Picture the side of the target that the binder covers: a few beta strands offering small and aromatic side chains, and beside them a long loop rich in proline and valine. The surface is mostly greasy and knobbly, with charge near one end. The target is the 4-fold beta flower domain-containing protein from Hyphomicrobiales, and the sequence here may be only one domain of it. The binder is a 79-residue helical miniprotein. Every structure below, and every gain, loss or tie, is computed; none has been measured.

Target sequence: MDFHDQNGRATHYIDQGGVLYTWAGMAVGVLYGSDLYDNQGNQIGIVESGWIRDLSGDAVAFARGASGGPLPPVTKVQPVKGVPEVPPVPAVPAIPQVRAVPSLRWSGYSLDDILHVR

Starting binder: SAAERARQEELRQVYFSIFGFGGRLARNPNLSGREAERELRAFADEKLAKAERRGILSPEVLAQIREDADLFAERLRAQ

Two binder helices do the work. Along helix 1, Gln8, Arg12, Tyr15, Phe19, Ala26 and Arg27 run from the target's Val86 past Pro87, Pro90, Tyr32 and Pro93 to Pro96, Asp35 and Arg99. In helix 3, Asp68, Leu71, Phe72, Arg75 and Leu76 cover the target's Val92, Pro93 and Ile95. Each candidate changes the best design so far, and we ask how it fares.

Problem: Please excuse the basic question, but what does p.Ala26Leu, late in helix 1, do to affinity for the target?

Solution: It is predicted to reduce it, and by a lot, so the starting design stays. Ala26 rests against the target's Pro96. With leucine there, the model no longer settles on a reliable placement, so there are no new contacts to read. A likely reason is size: leucine is much bulkier than alanine, and the space beside Pro96 may be too small.

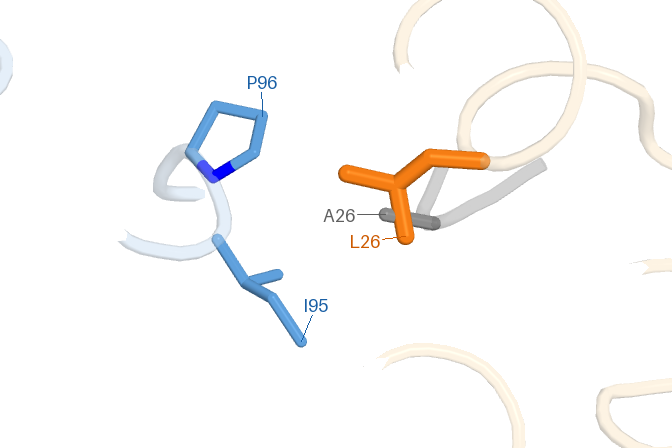
Close-up of p.Ala26Leu beside the target's Ile95 and Pro96, with the old side chain in gray, the new one in orange and the target's residues in blue. Only one of the repeated predictions is pictured each time, with dashes for its possible hydrogen bonds; the text counts only contacts that most of the models share.

Problem: Do p.Tyr15Trp, in the middle of helix 1, and p.Gln79Met, at the binder's last residue, together make a better binder?

Solution: No, a far worse one by prediction, and neither substitution is kept. Tyr15 sits on the target's Pro90, while Gln79 only grazes Ile95. The modelled complex loses its dependable arrangement when both change. Tryptophan is larger than tyrosine and may crowd the proline, but the pair was tried together, so the blame can't be assigned.

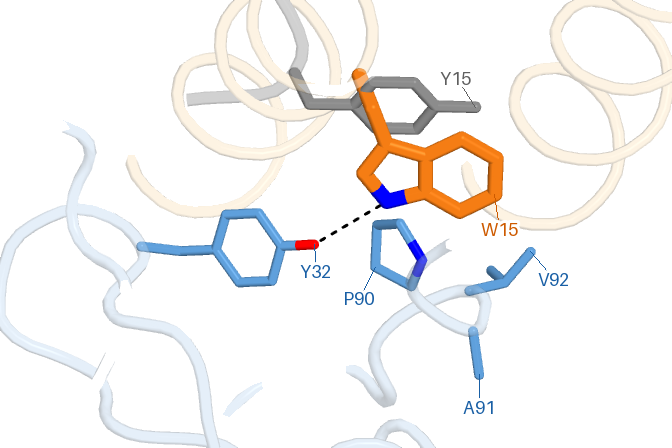
Close-up of p.Tyr15Trp with the target's Tyr32, Pro90, Ala91 and Val92.

Problem: True or false: the variant with p.Gly20Pro, in helix 1, and p.Leu71Ile, in helix 3, binds the target less tightly than the best design so far does.

Solution: False; it is predicted to bind more tightly, and both substitutions are carried forward. Gly20 has only a light touch on the target's Tyr32 and Gly33, whereas Pro20 rests firmly on Tyr32. Ile71 keeps the contact with Val92 that Leu71 had. Proline's extra nonpolar surface against an aromatic ring probably helps, though the two changes were never separated.

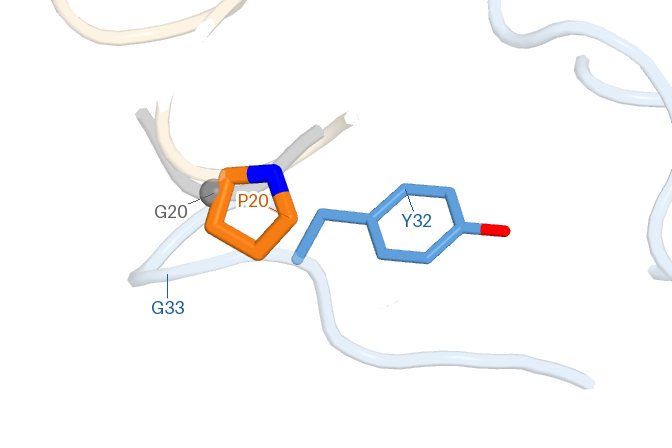
Close-up of p.Gly20Pro with the target's Tyr32 and Gly33.

Problem: What does p.Phe19Leu, in helix 1, do to affinity for the target?

Solution: It lowers it greatly, according to the prediction, and phenylalanine stays. Yet Leu19 still meets the target's Tyr32 and Pro93, and even adds Pro90. Tyr15 gains Val89 and Phe16 gains Pro90, while Phe16 loses Gly17 and Ile71 loses Val92. This tally doesn't account for so large a drop. The lost aromatic ring, which suits tyrosine and proline surfaces, may be part of it.

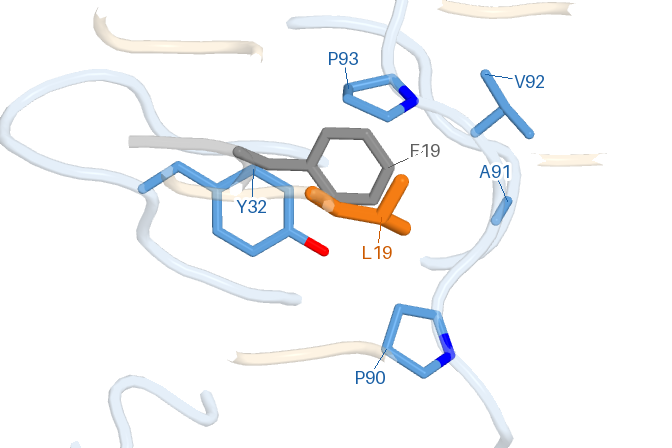
Close-up of p.Phe19Leu with the target's Tyr32, Pro90, Ala91, Val92 and Pro93.

Problem: Is the design a better binder with p.Leu11Tyr in helix 1 and p.Arg75Glu in helix 3?

Solution: No, it is predicted to be much worse, and the best design so far is unchanged. Leu11 lies on the target's Val89. Arg75 covers Ile95 and hydrogen-bonds to the backbone of Val92 and Pro93. With both replaced, no trustworthy pose emerges. Glutamate reverses arginine's charge and so is a poor stand-in, but the larger, more polar Tyr11 could equally be at fault.

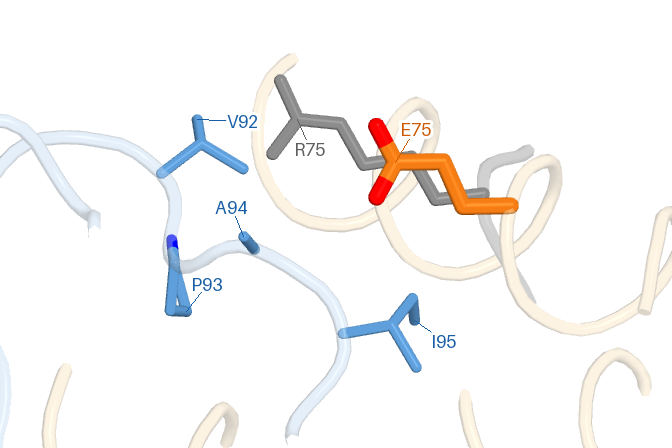
Close-up of p.Arg75Glu with the target's Val92, Pro93, Ala94 and Ile95.

Problem: True or false: the variant carrying p.Arg12Val, in helix 1, and p.Arg75Lys, in helix 3, binds less tightly than the best design so far.

Solution: True, and the predicted loss is large, so both arginines remain. Val12 hardly reaches the target's Pro87, which Arg12 had covered. Lys75 still touches Ile95 but gives up the hydrogen bonds to the backbone of Val92 and Pro93. Gln8 gains one to the backbone of Pro87, evidently too little to compensate. Valine's shorter side chain plausibly explains the gap at Pro87; how the loss divides between the two positions is unknown.

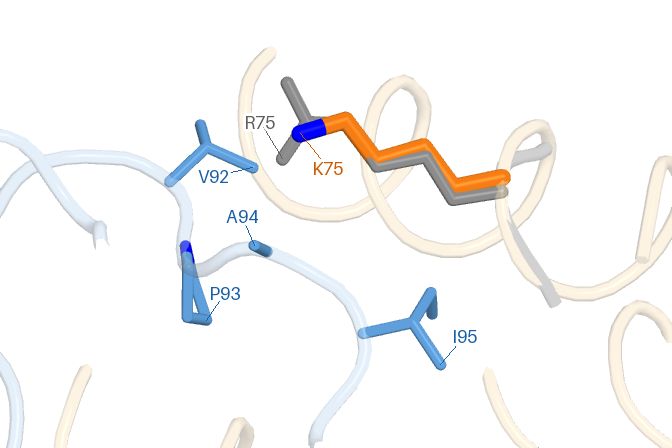
Close-up of p.Arg75Lys with the target's Val92, Pro93, Ala94 and Ile95.

Problem: What do p.Phe19Trp and p.Pro20Leu, neighbors in helix 1, do to affinity when made together?

Solution: They cut it sharply in the prediction, and neither goes forward. Phe19 touches the target's Tyr32 and Pro93, and Pro20 shares Tyr32. After the double change the model can't place the binder with any assurance. Tryptophan keeps an aromatic ring but is bigger, so crowding is one possibility. The leucine next door may matter just as much.

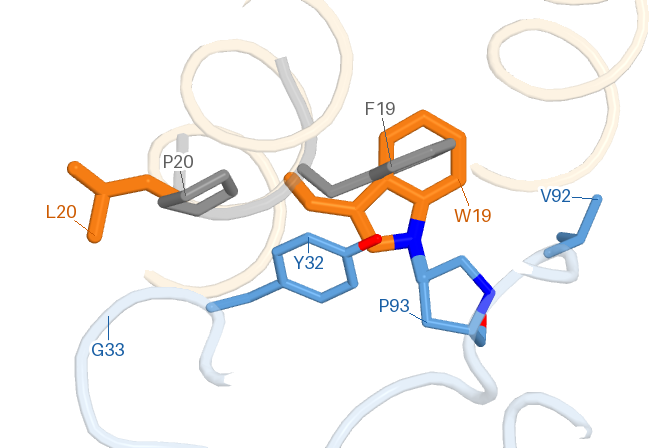
Close-up of p.Phe19Trp and p.Pro20Leu with the target's Tyr32, Gly33, Val92 and Pro93.

Problem: Do p.Arg27Met, near the end of helix 1, and p.Leu76Phe, in helix 3, make this binder a better binder?

Solution: No, a far poorer one is expected, and the design stands as it was. Arg27 forms a salt bridge with the target's Asp35, hydrogen-bonds to the backbone of Gln97, and lies along Pro96 and Arg99, despite sharing a positive charge with Arg99. Leu76 covers Ile95. The double variant yields no reliable pose. Uncharged methionine can't make the salt bridge, a likely part of the trouble, though Phe76 may contribute.

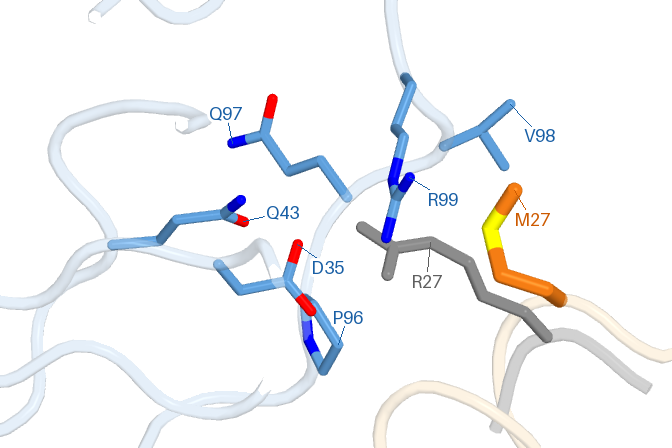
Close-up of p.Arg27Met with the target's Asp35, Gln43, Pro96, Gln97, Val98 and Arg99.

Problem: True or false: with p.Pro20Arg in helix 1 and p.Asp68Glu in helix 3, the binder holds the target less tightly than the best design so far does.

Solution: True; the computed drop is large, and Pro20 and Asp68 are retained. Pro20 lies on the target's Tyr32, and Asp68 on Val92. Once both are changed, the predicted complex loses its definition. Glutamate keeps aspartate's charge and is only slightly longer, so the bigger change in character is proline to arginine. That makes Arg20 the likelier culprit, but not a proven one.

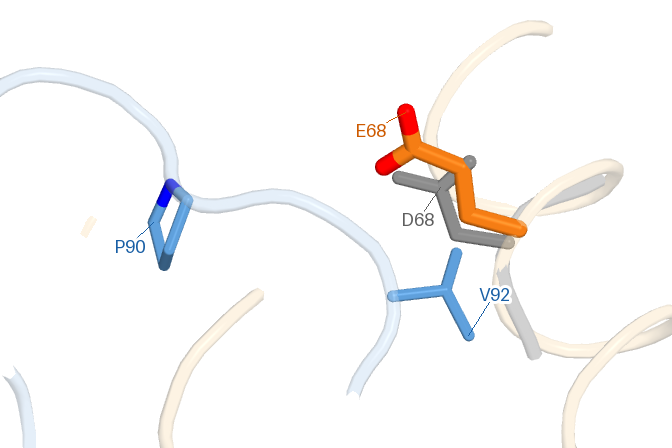
Close-up of p.Asp68Glu with the target's Pro90 and Val92.

Problem: What does p.Phe16Arg, in helix 1, do to affinity for the target?

Solution: It raises it, by prediction, and Arg16 joins the best design so far. Phe16 touches the target's Gly17, Gly18, Val30 and Tyr32; Arg16 is left with the two glycines, while Pro20 picks up Gly33. Fewer contacts at the site itself don't explain a gain. Perhaps a charged side chain, more at ease near water than a phenyl ring, simply suits this spot better.

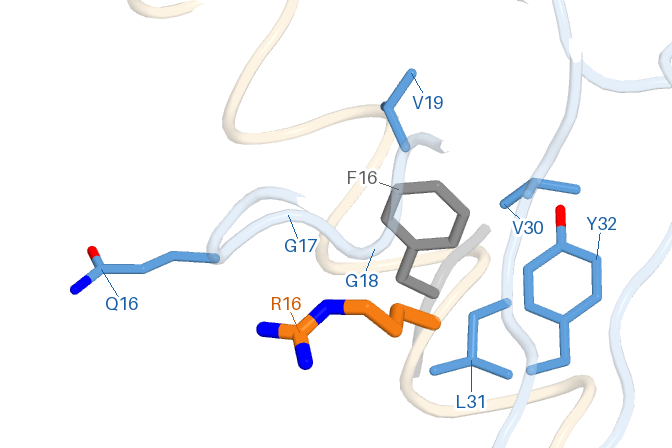
Close-up of p.Phe16Arg with the target's Gln16, Gly17, Gly18, Val19, Val30, Leu31 and Tyr32.

Problem: Does p.Arg12Tyr, also in helix 1, make a better binder?

Solution: Yes, it is predicted to, and Tyr12 is carried forward. Arg12 covers only the target's Pro87. Tyr12 reaches Val19, Val30, Pro87, Pro88 and Pro90, and hydrogen-bonds to the backbone of Pro88. Nearby, Arg5 now meets Val86 and hydrogen-bonds to the backbone of Pro84, and Gln8 does the same to that of Pro87. An aromatic ring probably suits this cluster of prolines and valines well.

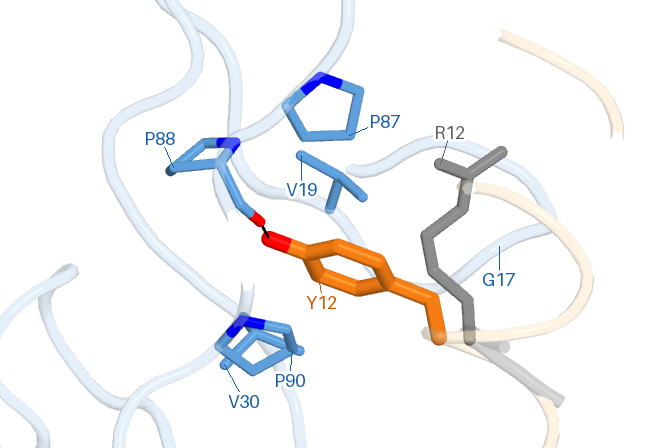
Close-up of p.Arg12Tyr with the target's Gly17, Val19, Val30, Pro87, Pro88 and Pro90.

Problem: True or false: the variant with p.Phe19Tyr and p.Arg27Leu, both in helix 1, binds less tightly than the best design so far.

Solution: True, it is predicted to bind less tightly, and neither substitution is kept. The binder now sits differently on the target. Tyr19 meets Pro87, Val89 and Pro90 instead of Tyr32 and Pro93, which Leu27 now covers. The salt bridge from Arg27 to Asp35 is gone, as leucine has no charge to offer. That may have loosened the original placement, but Tyr19 could also have shifted it.

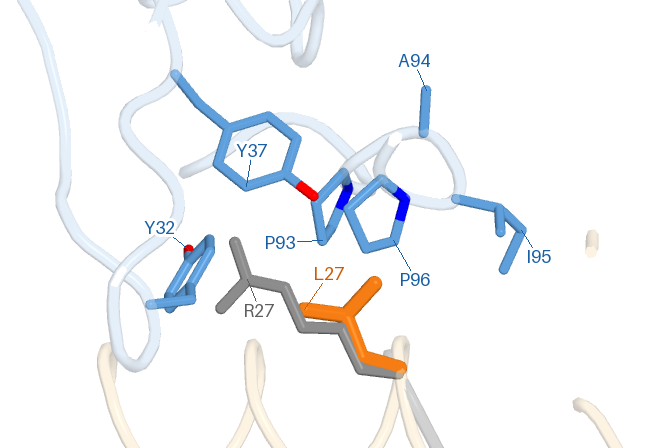
Close-up of p.Arg27Leu, the old binder laid onto the new pose, with the target's Tyr32, Tyr37, Pro93, Ala94, Ile95 and Pro96.

Problem: What does p.Arg5Lys, near the start of helix 1, do to affinity?

Solution: It leaves it about where it was, by prediction, and the arginine stays. Lys5 has no lasting contact, whereas Arg5 touches the target's Val86 and hydrogen-bonds to the backbone of Pro84. Gln8 also loses Val86 and the backbone of Pro87, and Tyr12 loses Pro88. So much lost for so little effect suggests that these contacts at the edge contribute little.

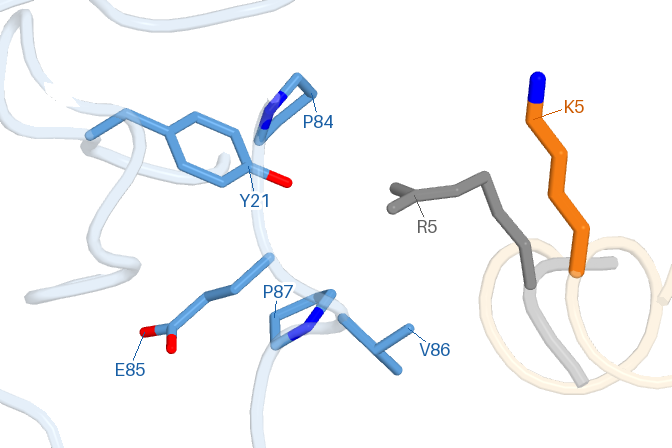
Close-up of p.Arg5Lys with the target's Tyr21, Pro84, Glu85, Val86 and Pro87.

Problem: Is the binder a better one with p.Phe72Ala, in helix 3?

Solution: No, a worse one is predicted, and Phe72 remains. Phenylalanine covers the target's Pro93 and Ile95; alanine manages only a faint contact with Val92. Across the interface, Phe19 lets go of Tyr32 and Pro20 of Gly33. The simplest inference is size: alanine is too small to fill the space the ring occupied.

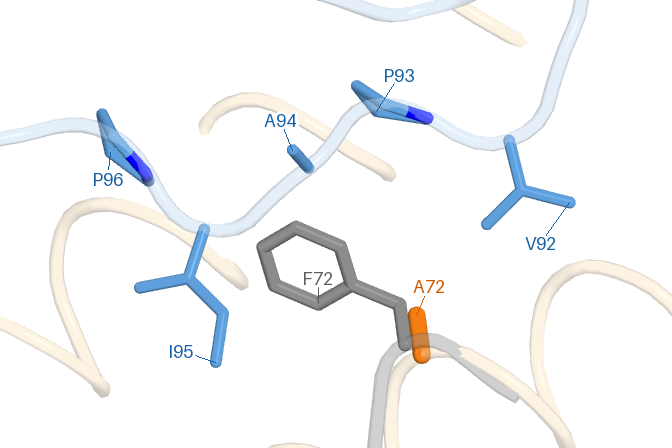
Close-up of p.Phe72Ala with the target's Val92, Pro93, Ala94, Ile95 and Pro96.

Problem: True or false: the p.Arg27Lys variant, changed late in helix 1, binds the target less tightly than the best design so far does.

Solution: False; predicted binding is roughly equal, and arginine is kept. Lys27 preserves the salt bridge with the target's Asp35 and the contact with Pro96. It trades Arg99 and the hydrogen bond to the backbone of Gln97 for Val98, while Phe72 gains Pro96. The positive charge, which both side chains carry, is probably what counts most here.

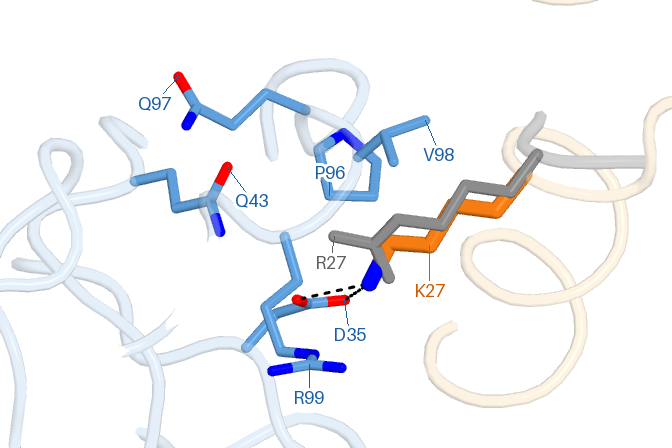
Close-up of p.Arg27Lys with the target's Asp35, Gln43, Pro96, Gln97, Val98 and Arg99.

Problem: What do p.Gln8Leu and p.Tyr15Leu, both in helix 1, do to affinity together?

Solution: They leave it about the same in the prediction, so the best design so far is unchanged. Leu8 swaps the target's Val86 and the hydrogen bond to the backbone of Pro87 for contact with Pro87 itself. Leu15 keeps Tyr32 and Pro90. Arg5 loses its contacts with Pro84 and Val86, and Leu11 loses Pro90. Leucine's nonpolar surface may offset these losses, though a gain at one position could also hide a cost at the other.

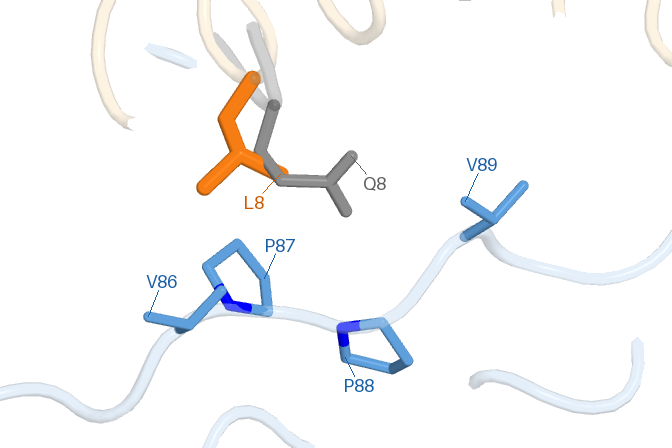
Close-up of p.Gln8Leu with the target's Val86, Pro87, Pro88 and Val89.

The overall best is therefore the starting design with p.Arg12Tyr, p.Phe16Arg, p.Gly20Pro and p.Leu71Ile, and it is predicted to bind far better than the start.

Final binder: SAAERARQEELYQVYRSIFPFGGRLARNPNLSGREAERELRAFADEKLAKAERRGILSPEVLAQIREDADIFAERLRAQ

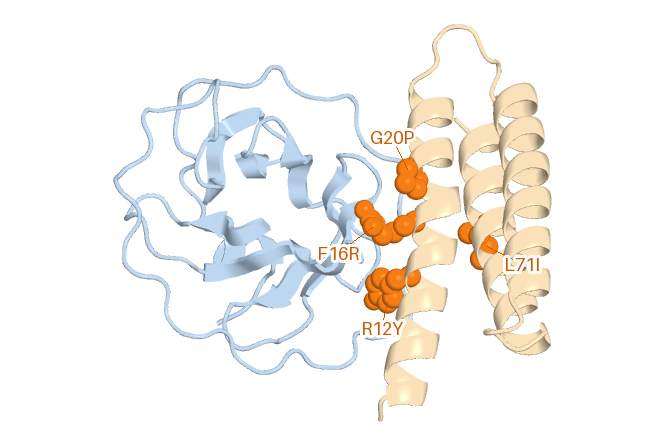
The whole final complex, with the target in pale blue, the binder in pale orange and the side chains that differ from the start as orange spheres.

What, then, does this target want from a binder? The predictions favor a helix that lays aromatic side chains along the proline-rich loop. Tyrosine at position 12 is the clearest case, spanning the target's Val19, Val30 and Pro87 to Pro90. Phenylalanine is favored at 19, where leucine alone costs a great deal; tryptophan and tyrosine also fare badly there, but only alongside other changes. Phenylalanine at 72 fills space over Pro93 and Ile95 that alanine can't.

Position 27 calls for a positive charge facing Asp35: lysine serves about as well as arginine, while the uncharged replacements came in losing pairs. Arginine is favored at 16, where it also hydrogen-bonds to the backbone of Gly17 and Leu31 in the final model. Proline at 20 arrived in a winning pair, and both attempts to replace it fell within losing pairs. Arginine at 75 looks worth keeping on similar, unseparated evidence.

Avoid bulk at position 26, where a small alanine fits against Pro96. Positions 5, 8 and 15 seem more forgiving: lysine at 5 changes little, as do leucines at 8 and 15 together, though tryptophan at 15 belonged to a losing pair.